# Editing an antibody against a winged helix protein

The target is a winged helix DNA-binding domain-containing protein from Pseudonocardiaceae.

Target sequence (residues cited without a prefix): MTDDERRALRHAAEGAVLFHSGLWGVPTGFLWAGPDGGPAGRVPQWVTEALTVLERRGLVVFRVVLGTKDVAVRVTEAGLRALGRKNTA

Starting antibody Fv (heavy chain H: and light chain L:, each numbered sequentially): VH: EVQLVQSGAEVKKPGASVKVSCKASGYDFDDYSIHWVRQAPGQGLEWIGYIAPIDGYATYRRKFQGRVTMTADTSTSTVYMELSSLRSEDTAVYYCARIPDIERGVYAFAYWGQGTLVTVSS VL: DVQVTQSPSSLSASVGDRVTITCRSSQSIDDGNYNNGLSWYLHKPGKAPQLLIYEISNRASGVPDRFSGSGSGTDFTLTISSLQPEDFATYYCQQRYGVSYTFGQGTKVEIK

Backbone model:
């Protein structure tokens, strides 16, 4: 797990990341969660790339839901264990 | 052991700013966010927001947005919370706090600083 | 914003009494969108808050088994089965919803 992947996984573990499944005229992608639970802008590209890898590896999950509601990016039990390990790359 | 040690009490006038520090030890500083919670006299606990030291990402409760800034200094394992445009109702004890080990999936504050009294008076 | 209300705001009790404090939230923790939770803290003047219960019903390390938590959805309860002299304090419930943490207004437990 790269440093960027660990950072992105940390943000997801804090509940800070939403996934937007796409509405007419709004692209799909990852957003920051605001303090009221709604979106607070797009995550940086490095976060998007990291979360894509983490999802493929089963360390995060999110539902792709039709249309109108952003969903939380959730950390799996494997993801939580990965955050607790002290590995040097 | 995890420890959070805060800076000392502050007395400020309305309109000024205050910067409270929270020095962390006993764990990898970049692994956990630091949260701030305050308690005004005769009032309950109030969450302010958090900062993730790993990349400086922070978020704040709406009522503090625009007045609070949190920063982290990895070289000293220290988080700072700065509150500007102080009012008398900002008089409170300010705590920094951290969740338990995250691999357990626990989202509650197990570790607390000793508190910093900030008094805002004319 | 999530609103969290405790009941009662204060109570008087004697050592040995069973004490029950309730917590009600405007937002259900059973919303499948977030890792949500409900926790209870003890707070004494001049000290930092102490975590008692996390995720509704789990006791934190070192917390005596006279403390128990229960509930679901929007309604939660902290029970102290036999009040001890050290238990006179203010108690807070706290809901995590999304990135935000919201405390109840507190319940002061005083000696009768």
């Amino acid at each position: 797990m790269t440093d960027d992947e660990r950072r992105a996984l940390r943000h997801a573990a804090e509940g800070a990341v939403l996934f937007h499944s796409g509405l007419w005229g709004v692209p799909t992608g990852f957003l920051w969660a605001g303090p009221d639970g709604g979106p607070a802008g797009r995550v940086p590209q490095w976060v998007t790339e990291a979360l894509t890898v983490l999802e493929r590896r089963g360390l995060v999950v999110f539902r792709v839901v039709l249309g109108t509601k952003d969903v939380a990016v959730r950390v799996t039990e494997a993801g939580l264990r990965a955050l607790g390990r002290k590995n040097t790359a | 052991e995890v420890q959070l040690v805060q800076s000392g009490a502050e007395v400020k006038k309305p309109g000024a700013s205050v910067k409270v520090s929270c020095k962390a030890s006993g764990y990898d500083f970049d692994d956990y966010s630091i949260h701030w919670v305050r308690q005004a006299p005769g009032q309950g606990l109030e969450w302010i927001g958090y900062i993730a030291p790993i990349d400086g990402y922070a978020t704040y409760r709406r009522k503090f947005q625009g007045r609070v800034t949190m920063t982290a200094d990895t070289s000293t394992s220290t988080v700072y919370m700065e509150l500007s445009s102080l009012r008398s109702e900002d008089t409170a004890v300010y705590y920094c706090a951290r969740i338990p080990d995250i691999e357990r999936g626990v989202y509650a504050f197990a570790y607390w600083g000793q508190g910093t009294l900030v008094t805002v008076s004319s | 914003d999530v609103q969290v209300t405790q009941s009662p705001s204060s109570l008087s009790a004697s050592v040995g009494d069973r004490v029950t404090i309730t917590c009600r939230s405007s937002q259900s923790i059973d919303d499948g969108n977030y890792n949500n939770g409900l926790s209870w803290y003890l707070h004494k003047p001049g000290k930092a808050p102490q975590l008692l219960i996390y995720e509704i019903s789990n006791r934190a390390s070192g917390v005596p088994d006279r403390f128990s938590g229960s509930g679901s959805g929007t309604d939660f309860t902290l029970t102290i089965s036999s009040l001890q002299p050290e238990d006179f304090a203010t108690y807070y419930c706290q809901q995590r919803y999304g990135v935000s943490y919201t405390f109840g207004q507190g319940t002061k437990v005083e000696i009768k």

All structures and binding effects here are predicted by computation; none has been measured.

## The loops around target E14 and G37

Q: Evaluate L:R96Y with L:G98Y, both in CDR-L3: better binder, worse binder, or equivalent?

A: A far worse binder, by prediction. L:R96 originally hydrogen-bonds to the E14 backbone, and L:G98 grazes E14 and G15. The variant has no reliable placement on the target, so crowding by the new rings is only a guess.

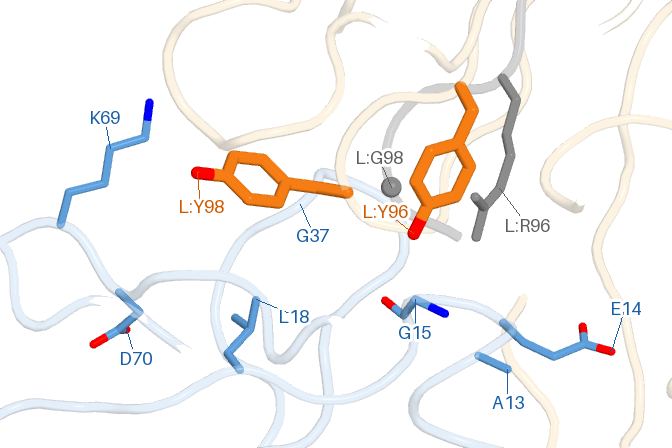
L:R96Y and L:G98Y near E14 and G15, with old side chains gray, new ones orange and target residues blue. The close-ups each come from a single predicted structure, whose polar contacts are dashed; the text goes by what most predictions agree on, which may be fewer bonds.

Q: Would you keep the variant pairing H:Y50N with L:R96Y, or drop it?

A: Drop it; predicted binding suffers badly. Tyrosine preserves the bond to the E14 backbone, but H:N50 in CDR-H2 gives up light contact with E14 and A16. Farther away, H:D31 loses its bonds to R6 and R10.

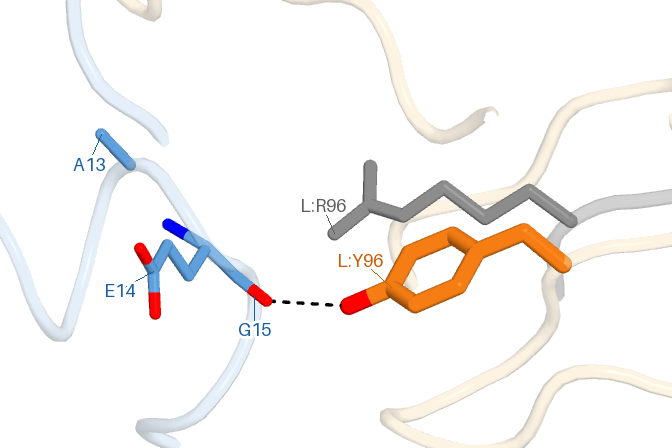
L:R96Y beside target A13, E14 and G15.

Q: In your view, is L:Y34L with L:S100K a gain or a loss for binding?

A: Seemingly a large loss, as modelled. L:Y34 in CDR-L1 rests against L18, G37 and A72 and bonds to the G37 backbone, while L:S100 bonds to the P35 backbone. Both edits remove a hydroxyl, which may matter, but the variant's contacts are too uncertain to read.

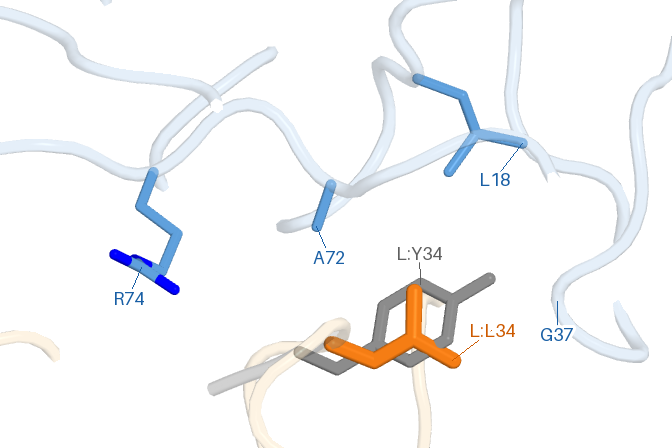
L:Y34L among target L18, G37, A72 and R74.

## The heavy chain near target R10 and L83

Q: Evaluate H:D31K with H:I102V: better, worse, or equivalent?

A: Worse, the prediction says. In CDR-H1, H:D31 forms a salt bridge with R6 and a backbone hydrogen bond to R10; lysine merely leans on R10. In CDR-H3, the shorter valine loses isoleucine's contact with L83. Positive charge beside arginines and reduced reach could both contribute.

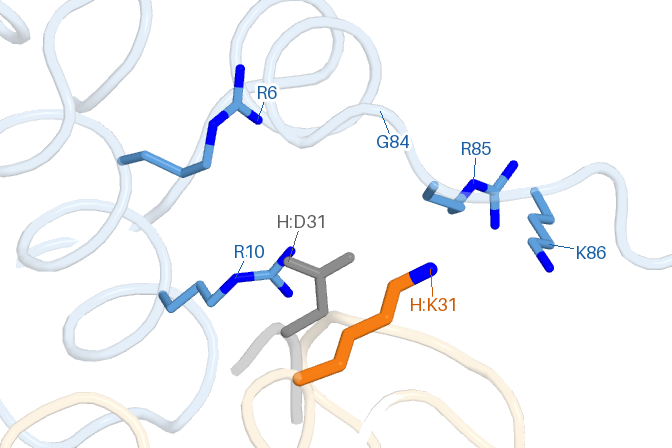
H:D31K near target R6, R10 and K86.

Q: Would you keep or drop the combination of H:T59W, H:I102L and H:E103V?

A: Drop it; computed binding falls steeply. Tryptophan covers A33, G34 and P35, where threonine only brushes P35, and the CDR-H3 edits retain contact with L83 and G84. However, H:Y107 lets go of A13 and H:D31 loses its R6 salt bridge, so the added surface may come at their expense.

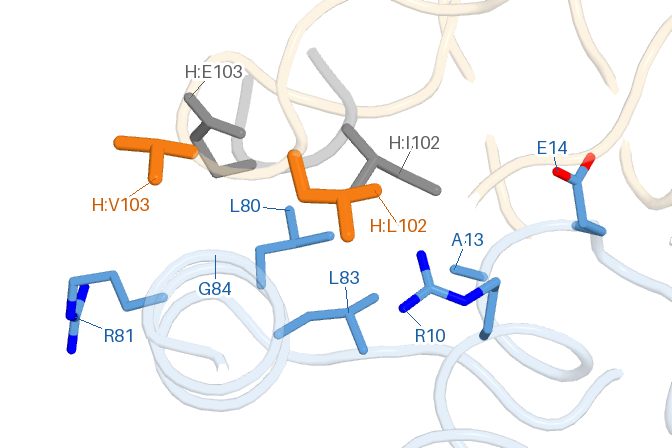
H:I102L and H:E103V beside target L83 and G84.

Q: Would you call H:A52L with H:I102L a gain or a loss?

A: A predicted gain, and this variant replaces the start as the best design so far. Alanine in CDR-H2 scarcely reaches H11, whereas H:L52 lies against R10 and H11. H:L102 keeps L83 and adds R10. The leucines plausibly fill space around the hydrocarbon stem of R10, though neither can be credited alone.

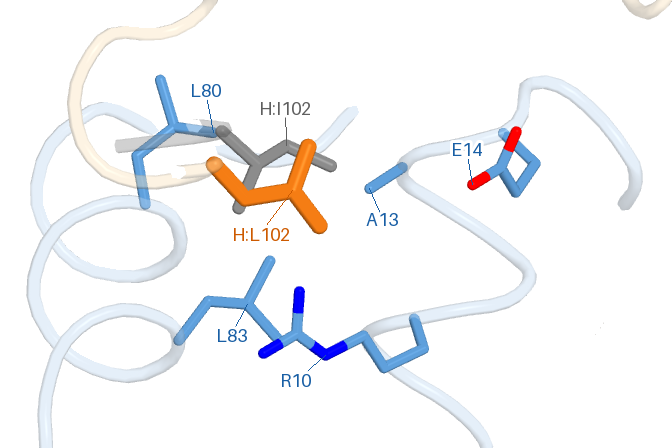
H:I102L with target R10, L80 and L83.

Q: Evaluate H:D31A with L:G32S: better binder, worse binder, or equivalent?

A: A worse binder, as computed. Alanine keeps the backbone hydrogen bond to R10 but forfeits the salt bridges that aspartate now makes with R6 and R10, a possible cost in this setting. Neither glycine nor serine at L:32, in CDR-L1, touches the target consistently.

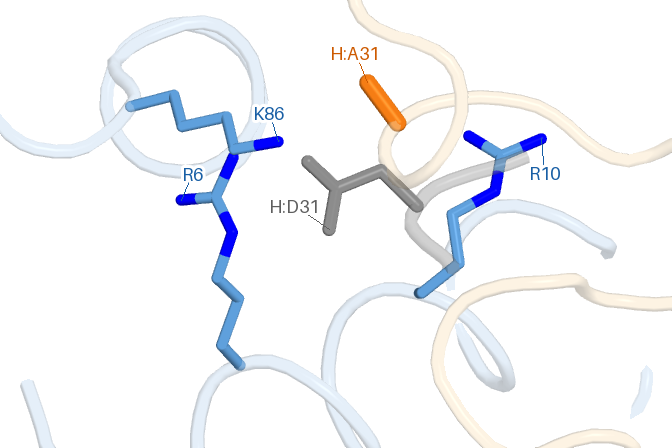
H:D31A near target R6, R10 and K86.

Q: Would you keep a variant with H:D31W, H:Y50I and H:G105I, or drop it?

A: Either way; predicted binding hardly shifts, and the edits are not carried forward. H:W31 trades salt bridges for packing against R6 and L83 and a bond to the L83 backbone. H:I50 still meets E14, and H:I105 engages L80 and L83, where glycine only skims L80. The antibody shifts position and H:S33 loses its bond to E14, so gains and losses may cancel.

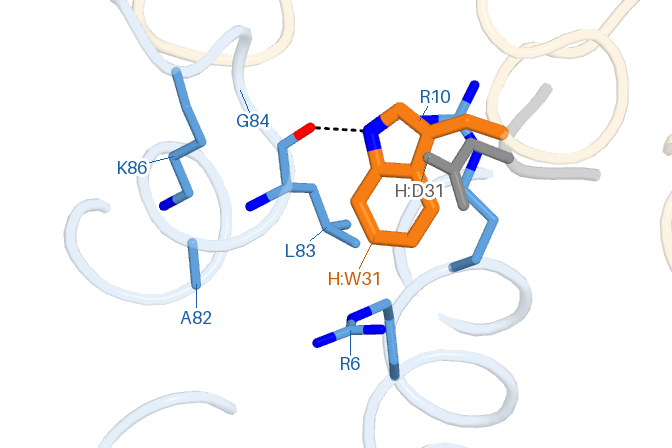
H:D31W among target R6, R10 and L83.

## The target's G15 and P35 loops and their surroundings

Q: Is H:Y57F with L:V99T a gain or a loss, in your view?

A: Seemingly a heavy loss in predicted binding. Phenylalanine keeps tyrosine's contacts with H11 and W32. Threonine keeps valine's with G15 and A16 and adds a bond to the G34 backbone. These local changes do not explain the result, although CDR-H3 loses packing against A13, L83 and G84.

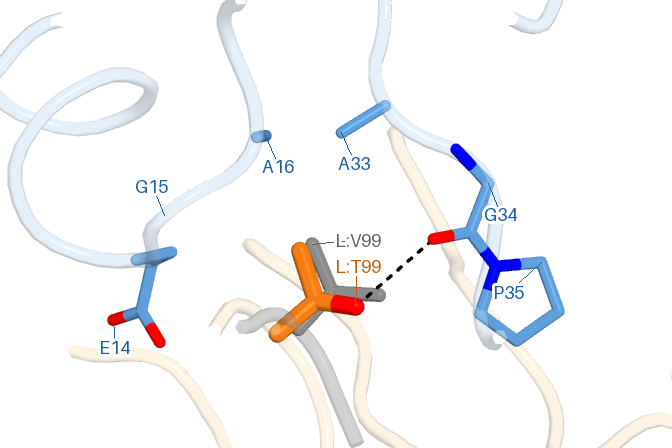
L:V99T beside target G15, A16 and G34.

Q: Evaluate L:G98N with L:V99T: better, worse, or equivalent?

A: Better, by prediction, and both edits join the best design so far. Where glycine only grazes E14 and G15, L:N98 meets G37 and hydrogen-bonds to its backbone. L:T99 stays against A16 and again bonds to the G34 backbone. Small polar side chains appear to suit this glycine-rich loop, which offers mostly backbone as a partner. Elsewhere, L:N33 gains a bond to R63.

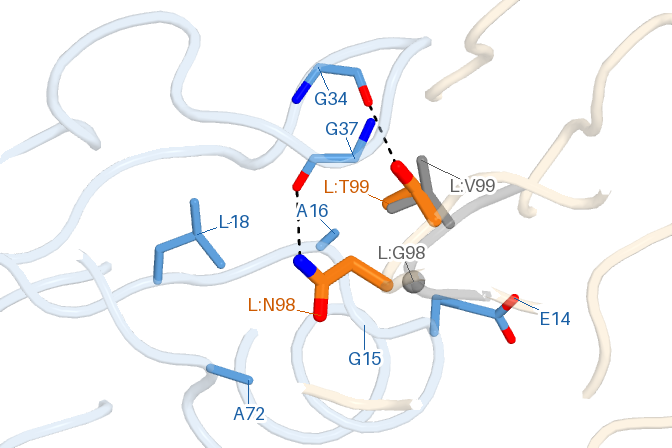
L:G98N and L:V99T near target A16, G34 and G37.

Q: Would you keep or drop H:D31A, H:Y57F and L:G32S together?

A: Either way; modelled binding is about level, so the best design so far stands. Alanine gives up aspartate's bonds to R10, H:F57 still rests on H11, and L:S32 bonds to R63 in place of glycine's backbone bond to R74. Each edit has already appeared in a losing variant, which suggests that context matters.

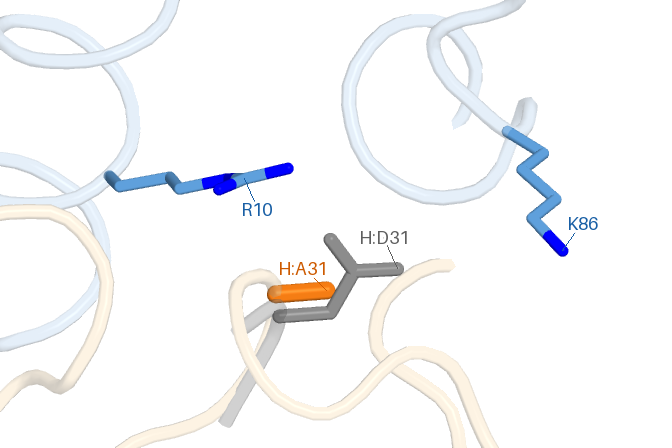
H:D31A with target R10 and K86.

Q: Would you kindly judge H:S33E, L:Y97F and L:S100F: gain or loss?

A: A large predicted loss, with no dependable bound structure. Beforehand, H:S33 bonds to E14, L:Y97 lies against D36 and G37, and L:S100 bonds to the P35 backbone. Glutamate might repel E14, and phenylalanine cannot offer serine's hydroxyl.

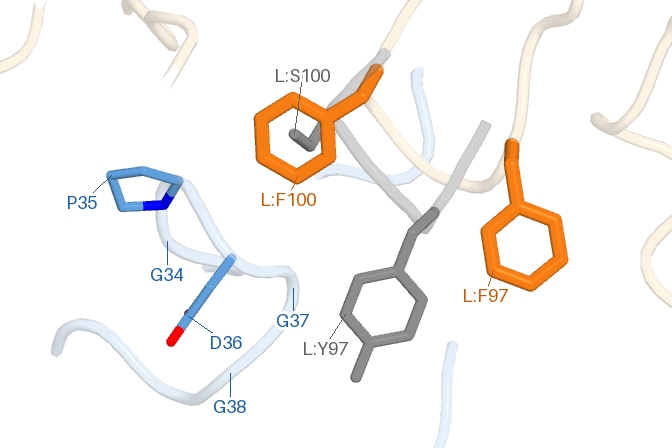
L:Y97F and L:S100F beside target P35, D36 and G37.

Q: Evaluate H:S33N with L:N35F: better binder, worse binder, or equivalent?

A: A much worse binder is expected. The edits replace the serine bonded to E14 and the CDR-L1 asparagine nestled against G15. Both sites may lack room for anything larger, but no trustworthy complex emerges to confirm it.

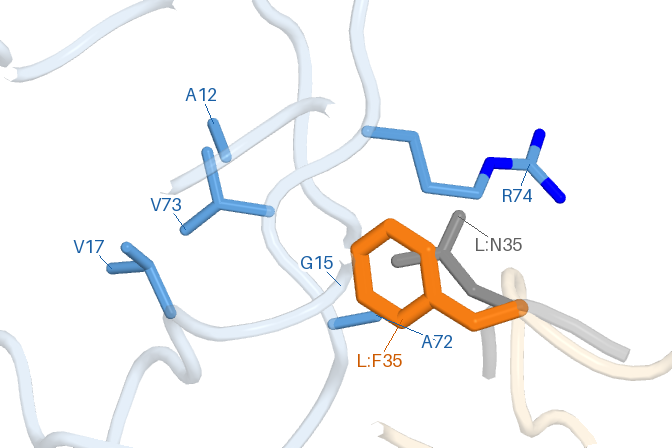
L:N35F, overlaid on the earlier design's pose, near target G15, A72 and R74.

Q: Would you keep H:D28Y with L:T99W, or drop it?

A: Drop it; predicted binding suffers greatly. H:D28 in CDR-H1 only brushes K86, whereas L:T99 sits against A16 and bonds to the G34 backbone. Tryptophan may be too bulky there, a tentative reading because the variant cannot be placed with confidence.

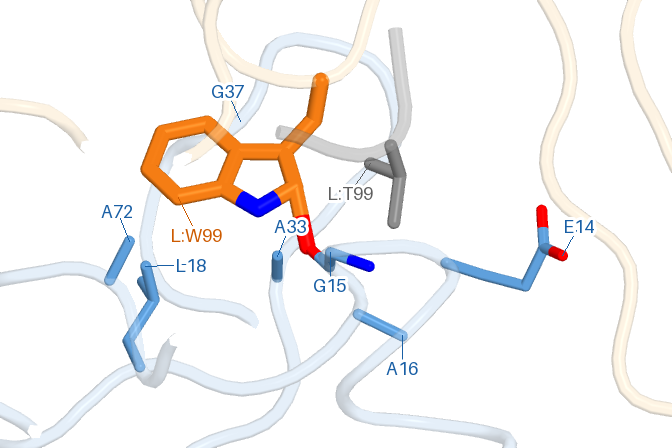
L:T99W among target G15, A16 and A33.

Q: Do you see H:G105D with L:N35S as a gain or a loss?

A: Seemingly a large loss, as computed. Aspartate makes fuller contact with L80 than glycine does, while serine gives up G15 and just reaches R74. A charge against leucine and a gap beside G15 are both plausible penalties.

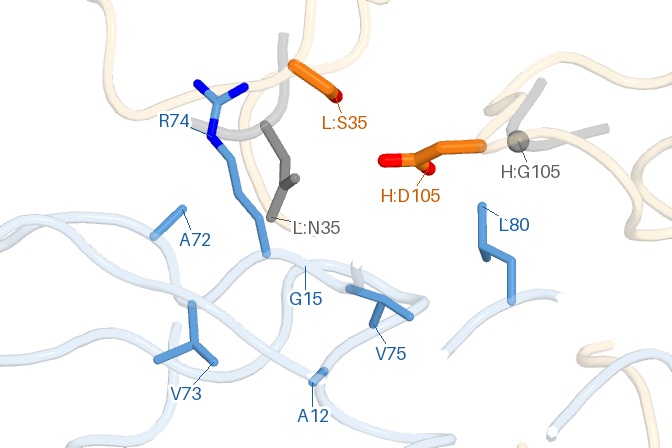
H:G105D and L:N35S with target G15, R74 and L80.

Q: Evaluate L:N35V, L:T99I and L:S100R: better, worse, or equivalent?

A: Far worse, by prediction. L:R100 adds a salt bridge with D36, and L:I99 spreads across G15, A16 and A33 through P35. Yet isoleucine lacks threonine's bond to G34, L:V35 leaves G15, and L:N98 loses its bond to G37. Broader contact apparently fails to repay the lost polar fit.

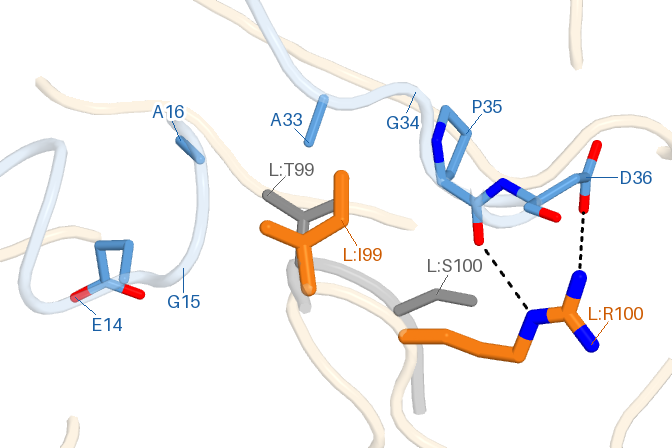
L:T99I and L:S100R near target A16, G34, P35 and D36.

## The helix bearing target R10 and E14

Q: Would you keep or drop the variant with H:D31A, L:D30S and L:Y101R?

A: Keep it; predicted binding improves, making this the best design so far. Alanine again surrenders the bonds to R10, and L:30 has no stable contact before or after. L:R101 in CDR-L3 just reaches E14, which tyrosine does not engage. Meanwhile H:H35 gains a bond to E14, H:I54 meets R6, and L:T99 bonds backbone to backbone with G15. Positive charge near E14 may help, but no variant isolates it.

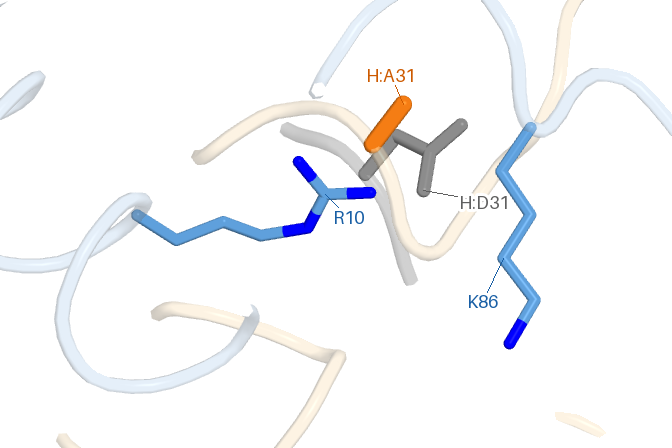
H:D31A beside target R10 and K86.

Q: In your view, is H:Y50K with H:G105L a gain or a loss?

A: A large loss in modelled binding. Leucine settles against L80, which glycine only skims, but lysine replaces tyrosine's packing on E14 with a glancing touch. The bonds from H:H35 to E14 and from L:R96 to the A13 backbone also disappear. Opposite charge alone seems insufficient beside E14.

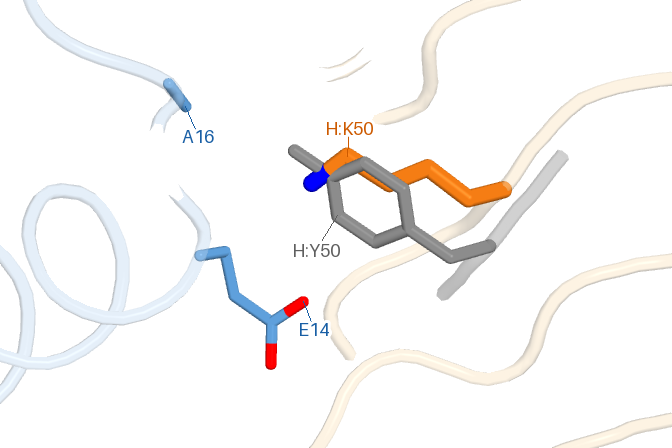
H:Y50K near target E14 and A16.

## The whole interface

The best design overall carries H:D31A, H:A52L, H:I102L, L:D30S, L:G98N, L:V99T and L:Y101R, and is predicted to bind far better than the start.

Its sequence: VH: EVQLVQSGAEVKKPGASVKVSCKASGYDFDAYSIHWVRQAPGQGLEWIGYILPIDGYATYRRKFQGRVTMTADTSTSTVYMELSSLRSEDTAVYYCARIPDLERGVYAFAYWGQGTLVTVSS VL: DVQVTQSPSSLSASVGDRVTITCRSSQSISDGNYNNGLSWYLHKPGKAPQLLIYEISNRASGVPDRFSGSGSGTDFTLTISSLQPEDFATYYCQQRYNTSRTFGQGTKVEIK

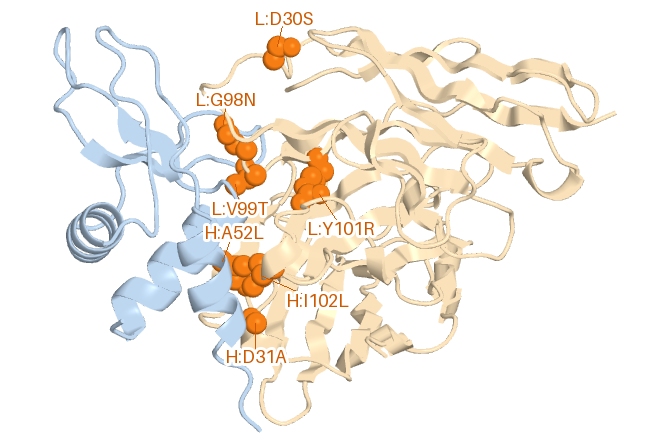
The final complex, with the target pale blue, the binder pale orange and side chains that differ from the start as orange spheres.

Along the target's helices, the predictions favor medium-sized hydrophobic side chains: H:L52 against H11 and E14, H:I54 against R6, R7 and R10, and H:L102 against L83. Around E14 they favor hydrogen bonds from H:S33 and H:H35, packing from H:Y50, and L:R96 holding the A13 and E14 backbone, with L:R101 nearby. A salt bridge from H:31 is dispensable in some settings.

Along the target's loops, they favor compact polar residues that bond to backbone: L:N98 to G37, L:T99 to G34 and L:S100 to P35. In CDR-L1, L:N33 and L:Y34 add hydrogen bonds and packing around R63 and K69 through R74.

The predictions disfavor variants that enlarge H:S33 or L:S100, replace L:N35, put aromatic rings at L:96, L:98 or L:99, or put asparagine or lysine at H:50. All of these edits come in combinations, so the blame on any single one remains an inference. Across the interface, added contact seems a poor trade when it costs hydrogen bonds to the target's backbone.